# A nanobody on a winged helix-turn-helix domain

The starting design was a nanobody that laid its CDR3 loop along a strand of its target, a winged helix-turn-helix domain-containing protein from Actinomycetes. All structures and binding effects here were model predictions, and experiments might disagree.

Target: RIRGHRPRRFAWRGKRELELTRTEFELLELLARNAGIVLDHSTIYDRIWGYDFGPGSKNLAVYVGYLRRKLDEPGAPQLIHTVRGVGYVLRED

Starting nanobody, numbered sequentially rather than by an antibody scheme: EVQLVESGGGLVQAGGSLRLSCAASGRTSGSNANGWFRQAPGKERTFVARIAWRNGKTYYADSVKGRFTISRDNAKNTVYLQMNSLKPEDTAIYYCAAGRSVLGIYIVIYWGQGTQVTVSS

Computed backbone of the complex, before any changes:
């Protein structure tokens, strides 16, 4: 097996390459693959970290914050939306 | 496991043309677009071109616009890069990619092994 190396994480918004950590890339990919669908906290925790830290954990919110900052562009719509008490969704405003 | 296989690379004199092909061995799940990227010696891998499967919409790096054309044959599950008016600066390993484009975001999910293109002056 020769696969297993990803020397760089390749994601863009428009023409701008996004410089993402492994966790940020995996989170963005999960949201993008499910664009328009609200993913609950438990699902995201399981998919990204392999377990659920339980209610009150801030790990996911921290990484969503990192992603929001890296996706941010002047004049462009916000893409990651919080559904309070439920989870997150990648969609237009 | 799906593999993307590039072909058509080689040595060509400046001003010449090459056509790269990339075939998928199976379904590239989660993808709705193909792209071409390149890595010059000592440089980072950079975007060249992308094509959406559904509507055929294309996007090019400024450095290749007007000289390169990306196309896709949906029946053959094959993407092409026609490279004209080649310059020594185009010398690189060219990588085929499949990925997902949504809401102005593009993410590469699958990579090919790469094919060498060398443009001599």

The binder's Gly104, Tyr106 and Val108 made backbone hydrogen bonds with the target's Gly14, Trp12 and Phe10. Between them, Ile105 and Ile107 rested on a largely hydrophobic patch around the target's Leu28, while the binder's framework covered Phe10 and Trp12. Each round mutated the best design so far, the parent.

## V102Y and L103E

As long as V102Y and L103E were included, the binder was predicted to underperform the parent badly. Tyr102 left the target's Ala32 for Ala35 and the stretch from Leu90 to Glu92. Leu103 had covered that stretch, but Glu103 touched only Glu92, a like charge. Repulsion and lost hydrophobic contact may have contributed, though the mutations were not separated.

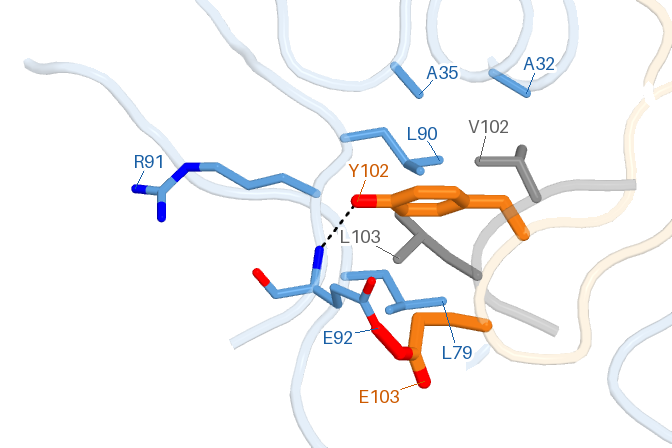
V102Y and L103E near the target's Ala32, Leu90 and Glu92, with old side chains gray, new ones orange and target residues blue. In every panel, a dashed line is a polar contact in that particular model; the description keeps to bonds found in a majority of the models.

## I109F

I109F produced predicted binding equivalent to the parent's. Ile109 had only grazed the target, whereas the phenylalanine lay against its Glu29 and Arg33. The binder's Ile107 lost Glu29, so contact was perhaps just redistributed.

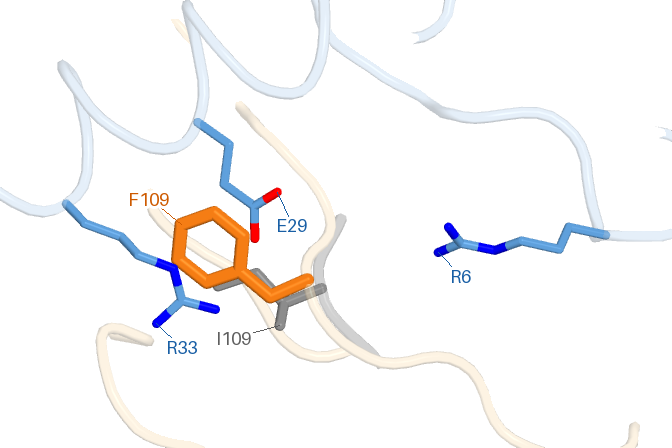
I109F with the target's Arg6, Glu29 and Arg33.

## R100T

With R100T in place, the modelled binder matched the parent. Arg100 had hydrogen-bonded to the backbone of the target's Ala32 and leaned on Arg33; threonine simply touched Ala32. The long, charged side chain seemed dispensable.

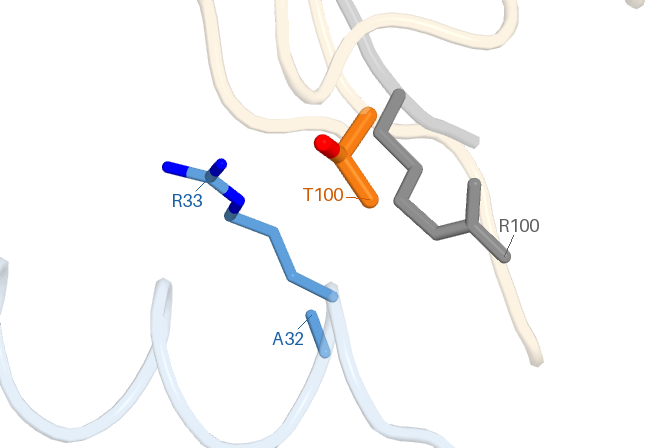
R100T with the target's Ala32 and Arg33.

## V102P

After V102P, the binder showed a large loss in predicted affinity relative to the parent. Both residues touched the target's Ala32, so the contacts did not explain it. Proline restricts the backbone and may have strained the loop.

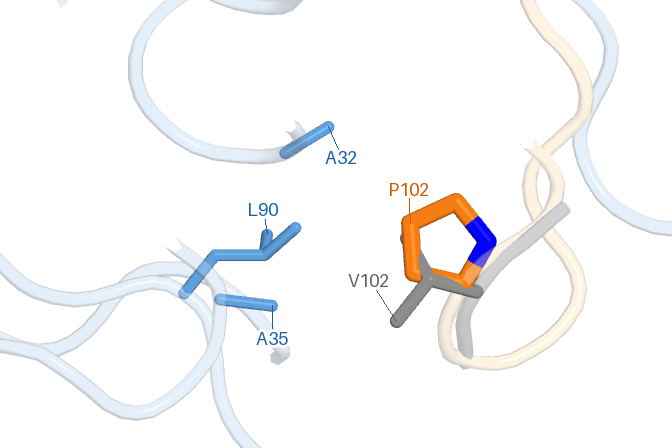
V102P with the target's Ala32, Ala35 and Leu90.

## G104P and I105M

With G104P and I105M in place, computed binding was far weaker than for the parent. Pro104 kept the backbone bond to the target's Gly14 and touched Leu79. Met105 retained the target's Leu28 and Leu90 but lost Leu71 and Leu79. Either a stiffer backbone or a poorer fit among these leucines could have been responsible.

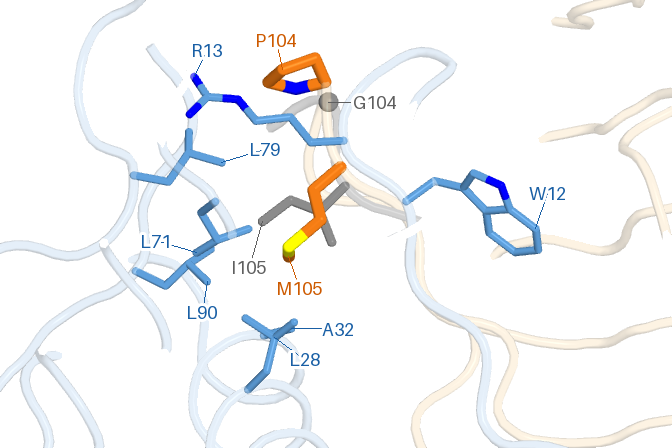
G104P and I105M with the target's Leu28, Leu71, Leu79 and Leu90.

## Y106G

As long as Y106G was included, the binder was expected to outbind the parent. Glycine gave up the ring's contact with the target's Trp12 but kept the backbone bond. The binder's Arg50 now reached Trp12, and its Phe37 moved from Trp12 to Phe10, suggesting that tyrosine had crowded this surface. The Y106G design became the parent.

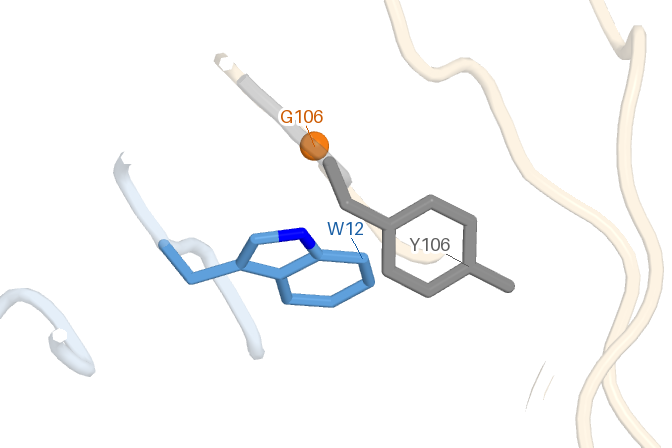
Y106G with the target's Trp12.

## S31I and I109L

S31I and I109L together produced predicted binding on a par with the parent's. Neither residue at binder position 31 held a steady contact. Leu109 settled more fully against the target's Glu29 and Arg33, but, as with phenylalanine, no benefit emerged.

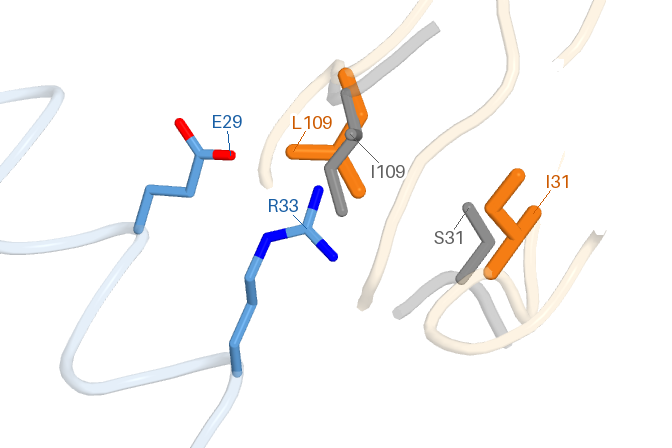
S31I and I109L with the target's Glu29 and Arg33.

## V102Y and V108T

With V102Y and V108T in place, the binder underperformed the parent in the prediction. Tyr102 again left the target's Ala32 and reached Leu90, which the binder's Leu103 lost. Thr108 kept valine's contacts and added a hydrogen bond to the backbone of the target's Phe10. Crowding by tyrosine, or a polar group beside aromatic rings, might have outweighed that bond.

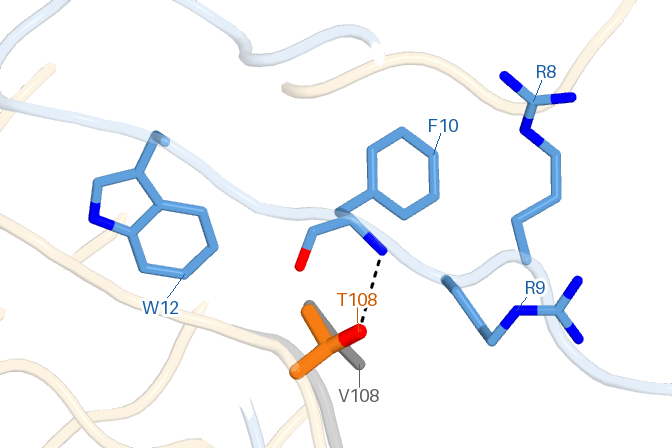
V108T with the target's Phe10 and Trp12.

## L103F

After L103F, predicted affinity stayed level with the parent's. Phenylalanine kept leucine's contacts with the target's Leu79 and Leu90 through Glu92, and added Ala35. This surface apparently accepted either hydrophobic side chain.

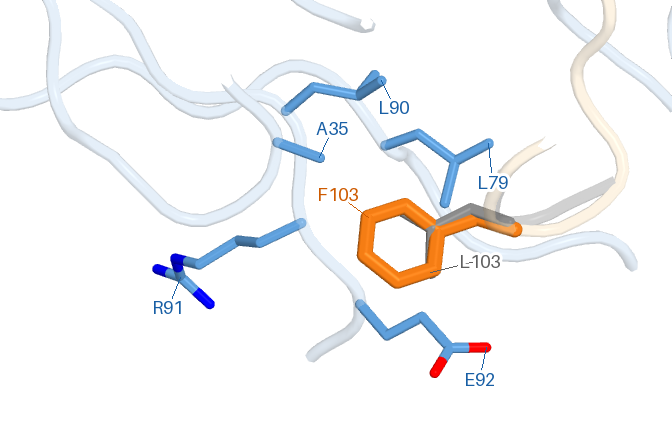
L103F with the target's Ala35, Leu79, Leu90, Arg91 and Glu92.

## R50Q and G106M

With R50Q and G106M in place, modelled binding was weaker than for the parent. Gln50 lost arginine's contact with the target's Trp12, and Met106 kept the backbone bond without adding side-chain contact. Arginine often lies favorably against aromatic rings, so its removal may have mattered, though methionine's length could have too.

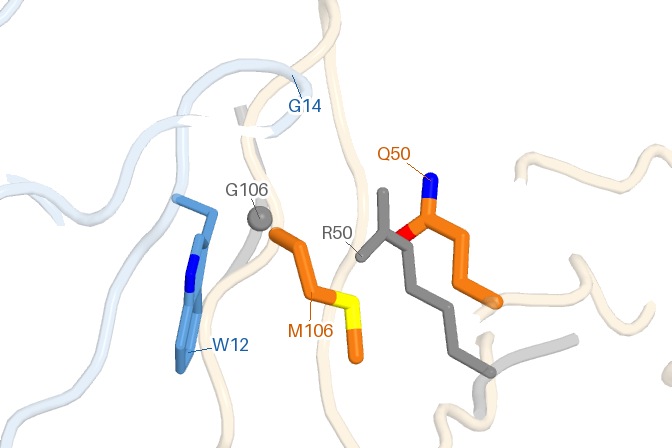
R50Q and G106M with the target's Trp12 and Gly14.

## G30D and G106V

As long as G30D and G106V were included, the binder was predicted to outbind the parent. Gly30 had merely brushed the target's Arg33, whereas Asp30 formed a salt bridge with it. Val106 kept the backbone bond and nestled against the target's Trp12, joined by the binder's Phe37 and Phe47. Valine suits strands and may have filled the space without crowding it, but neither mutation was tested alone. Both were carried into the new parent.

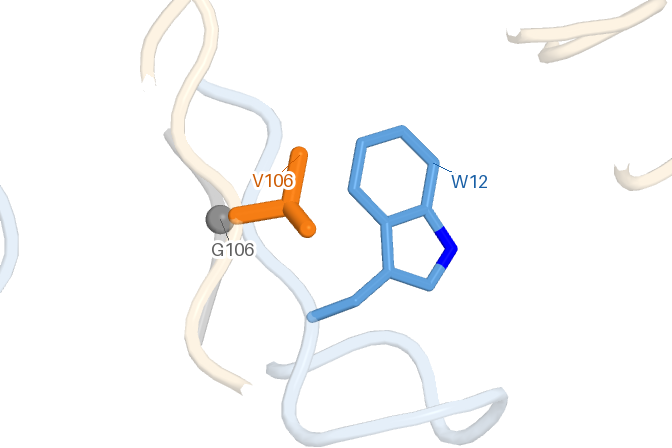
G106V with the target's Trp12.

## L103F and I109L

L103F and I109L produced computed binding equivalent to the parent's. Phe103 again added the target's Ala35, and Leu109 reached Glu29 as well as Arg33. Once more, wider contact at these positions brought no evident return.

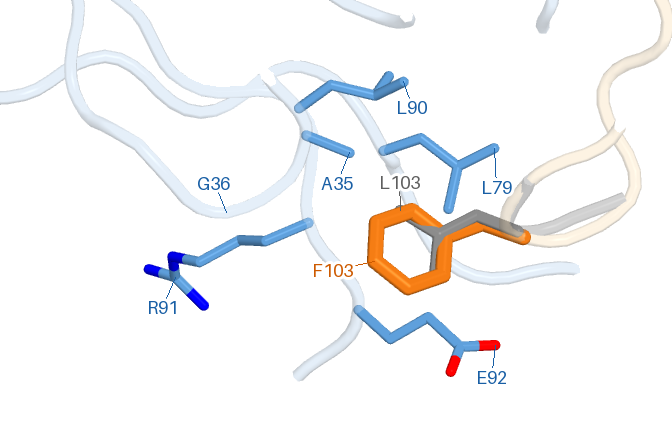
L103F with the target's Ala35, Leu79 and Leu90.

## G99L and L103F

With G99L and L103F in place, the binder was expected to match the parent. Leu99, like the glycine before it, found no lasting partner on the target. Phe103 repeated its earlier contacts.

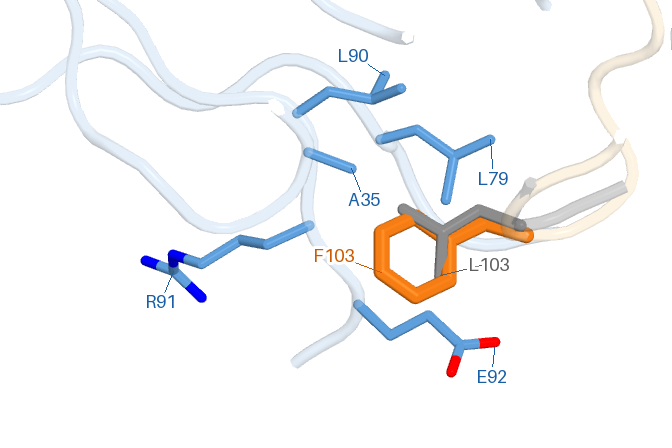
L103F with the target's Ala35, Leu90 and Glu92.

## L103F and I107P

After L103F and I107P, predicted affinity fell far below the parent's. Phe103 sat as before, but Pro107 abandoned the target's Leu28 and Glu29 for Phe25. The whole pose shifted, and the binder's Asp30 lost its salt bridge. Since L103F alone had been neutral in an earlier parent, proline was the likely cause, removing a hydrophobic anchor and perhaps distorting the paired strand.

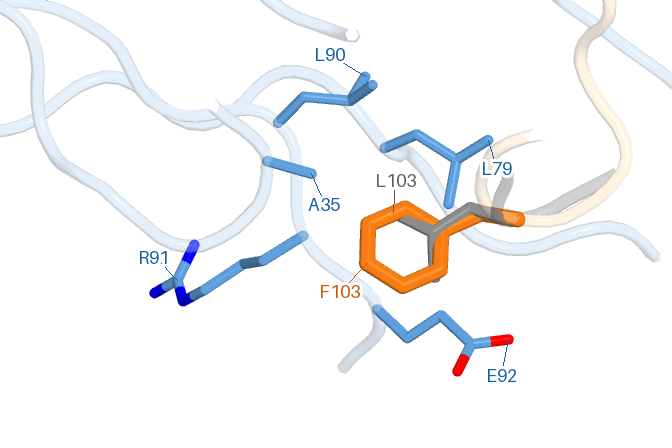
L103F with the target's Leu79, Leu90 and Arg91.

## V102W

With V102W in place, predicted binding was weaker than for the parent. Tryptophan kept the target's Ala32 and Ala35, added Arg33, and hydrogen-bonded to the Ala32 backbone, while the binder's Arg100 lost that bond. R100T had shed the same bond harmlessly, so the ring's bulk seemed a likelier explanation.

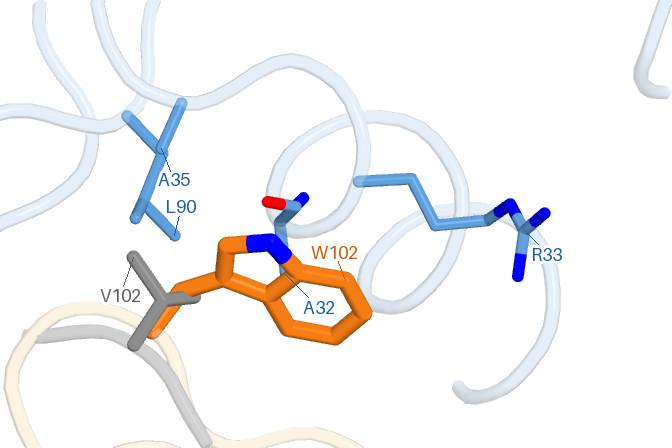
V102W with the target's Ala32, Arg33 and Ala35.

## D30F and V108I

As long as D30F and V108I were included, the modelled binder tracked the parent closely. Phe30 still touched the target's Arg33, without the salt bridge. Ile108 kept its hold on the target's Phe10 and added Trp12. Either the salt bridge mattered little or the new contacts offset its loss.

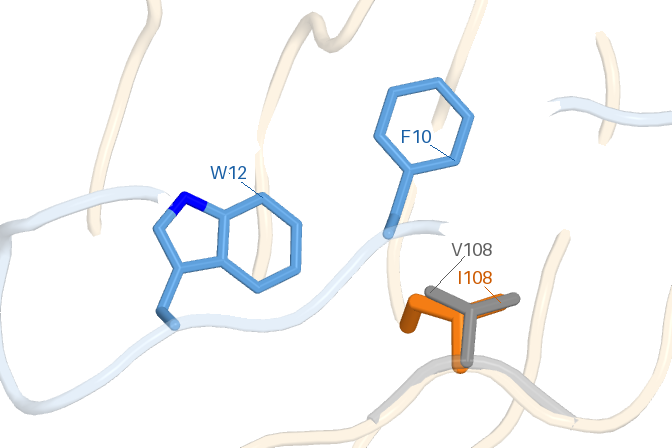
V108I with the target's Phe10 and Trp12.

## The overall best design

The best design carried G30D and Y106V, the latter reached by way of glycine. It was predicted to bind far better than the starting nanobody, with a confidently modelled interface.

Final nanobody: EVQLVESGGGLVQAGGSLRLSCAASGRTSDSNANGWFRQAPGKERTFVARIAWRNGKTYYADSVKGRFTISRDNAKNTVYLQMNSLKPEDTAIYYCAAGRSVLGIVIVIYWGQGTQVTVSS

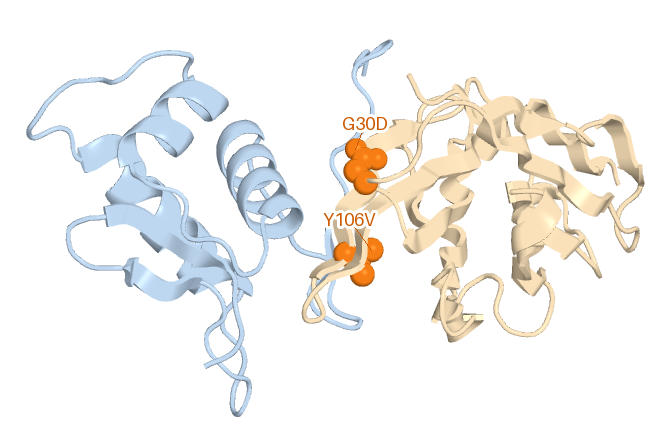
The final complex, with the target pale blue, the binder pale orange and side chains that differ from the start as orange spheres.

## What this target wants

The predictions favored a CDR3 whose positions 104, 106 and 108 paired backbone to backbone with the target's Gly14, Trp12 and Phe10. At binder position 106, a small residue did best: glycine beat tyrosine, and valine, alongside Asp30, did better still. The binder's Phe37, Arg45, Phe47, Arg50 and Trp111 completed the cover over the target's two aromatic rings.

They also favored branched hydrophobic side chains in the loop: isoleucine at 105 and 107 around the target's Leu28, valine at 102 beside its Ala32 and Ala35, and valine or isoleucine at 108. Position 103 accepted leucine or phenylalanine. Position 30 could reach the target's Arg33, though a salt bridge was never shown to be necessary, and positions 31, 99, 100 and 109 tolerated the substitutions tried.

The predictions argued against proline at binder positions 102 and 107 and large aromatics at 102. Proline at 104 and an acid facing the target's Glu92 were also suspect, though each was tried only alongside another mutation. Extra contact alone was no reliable guide to better predicted binding.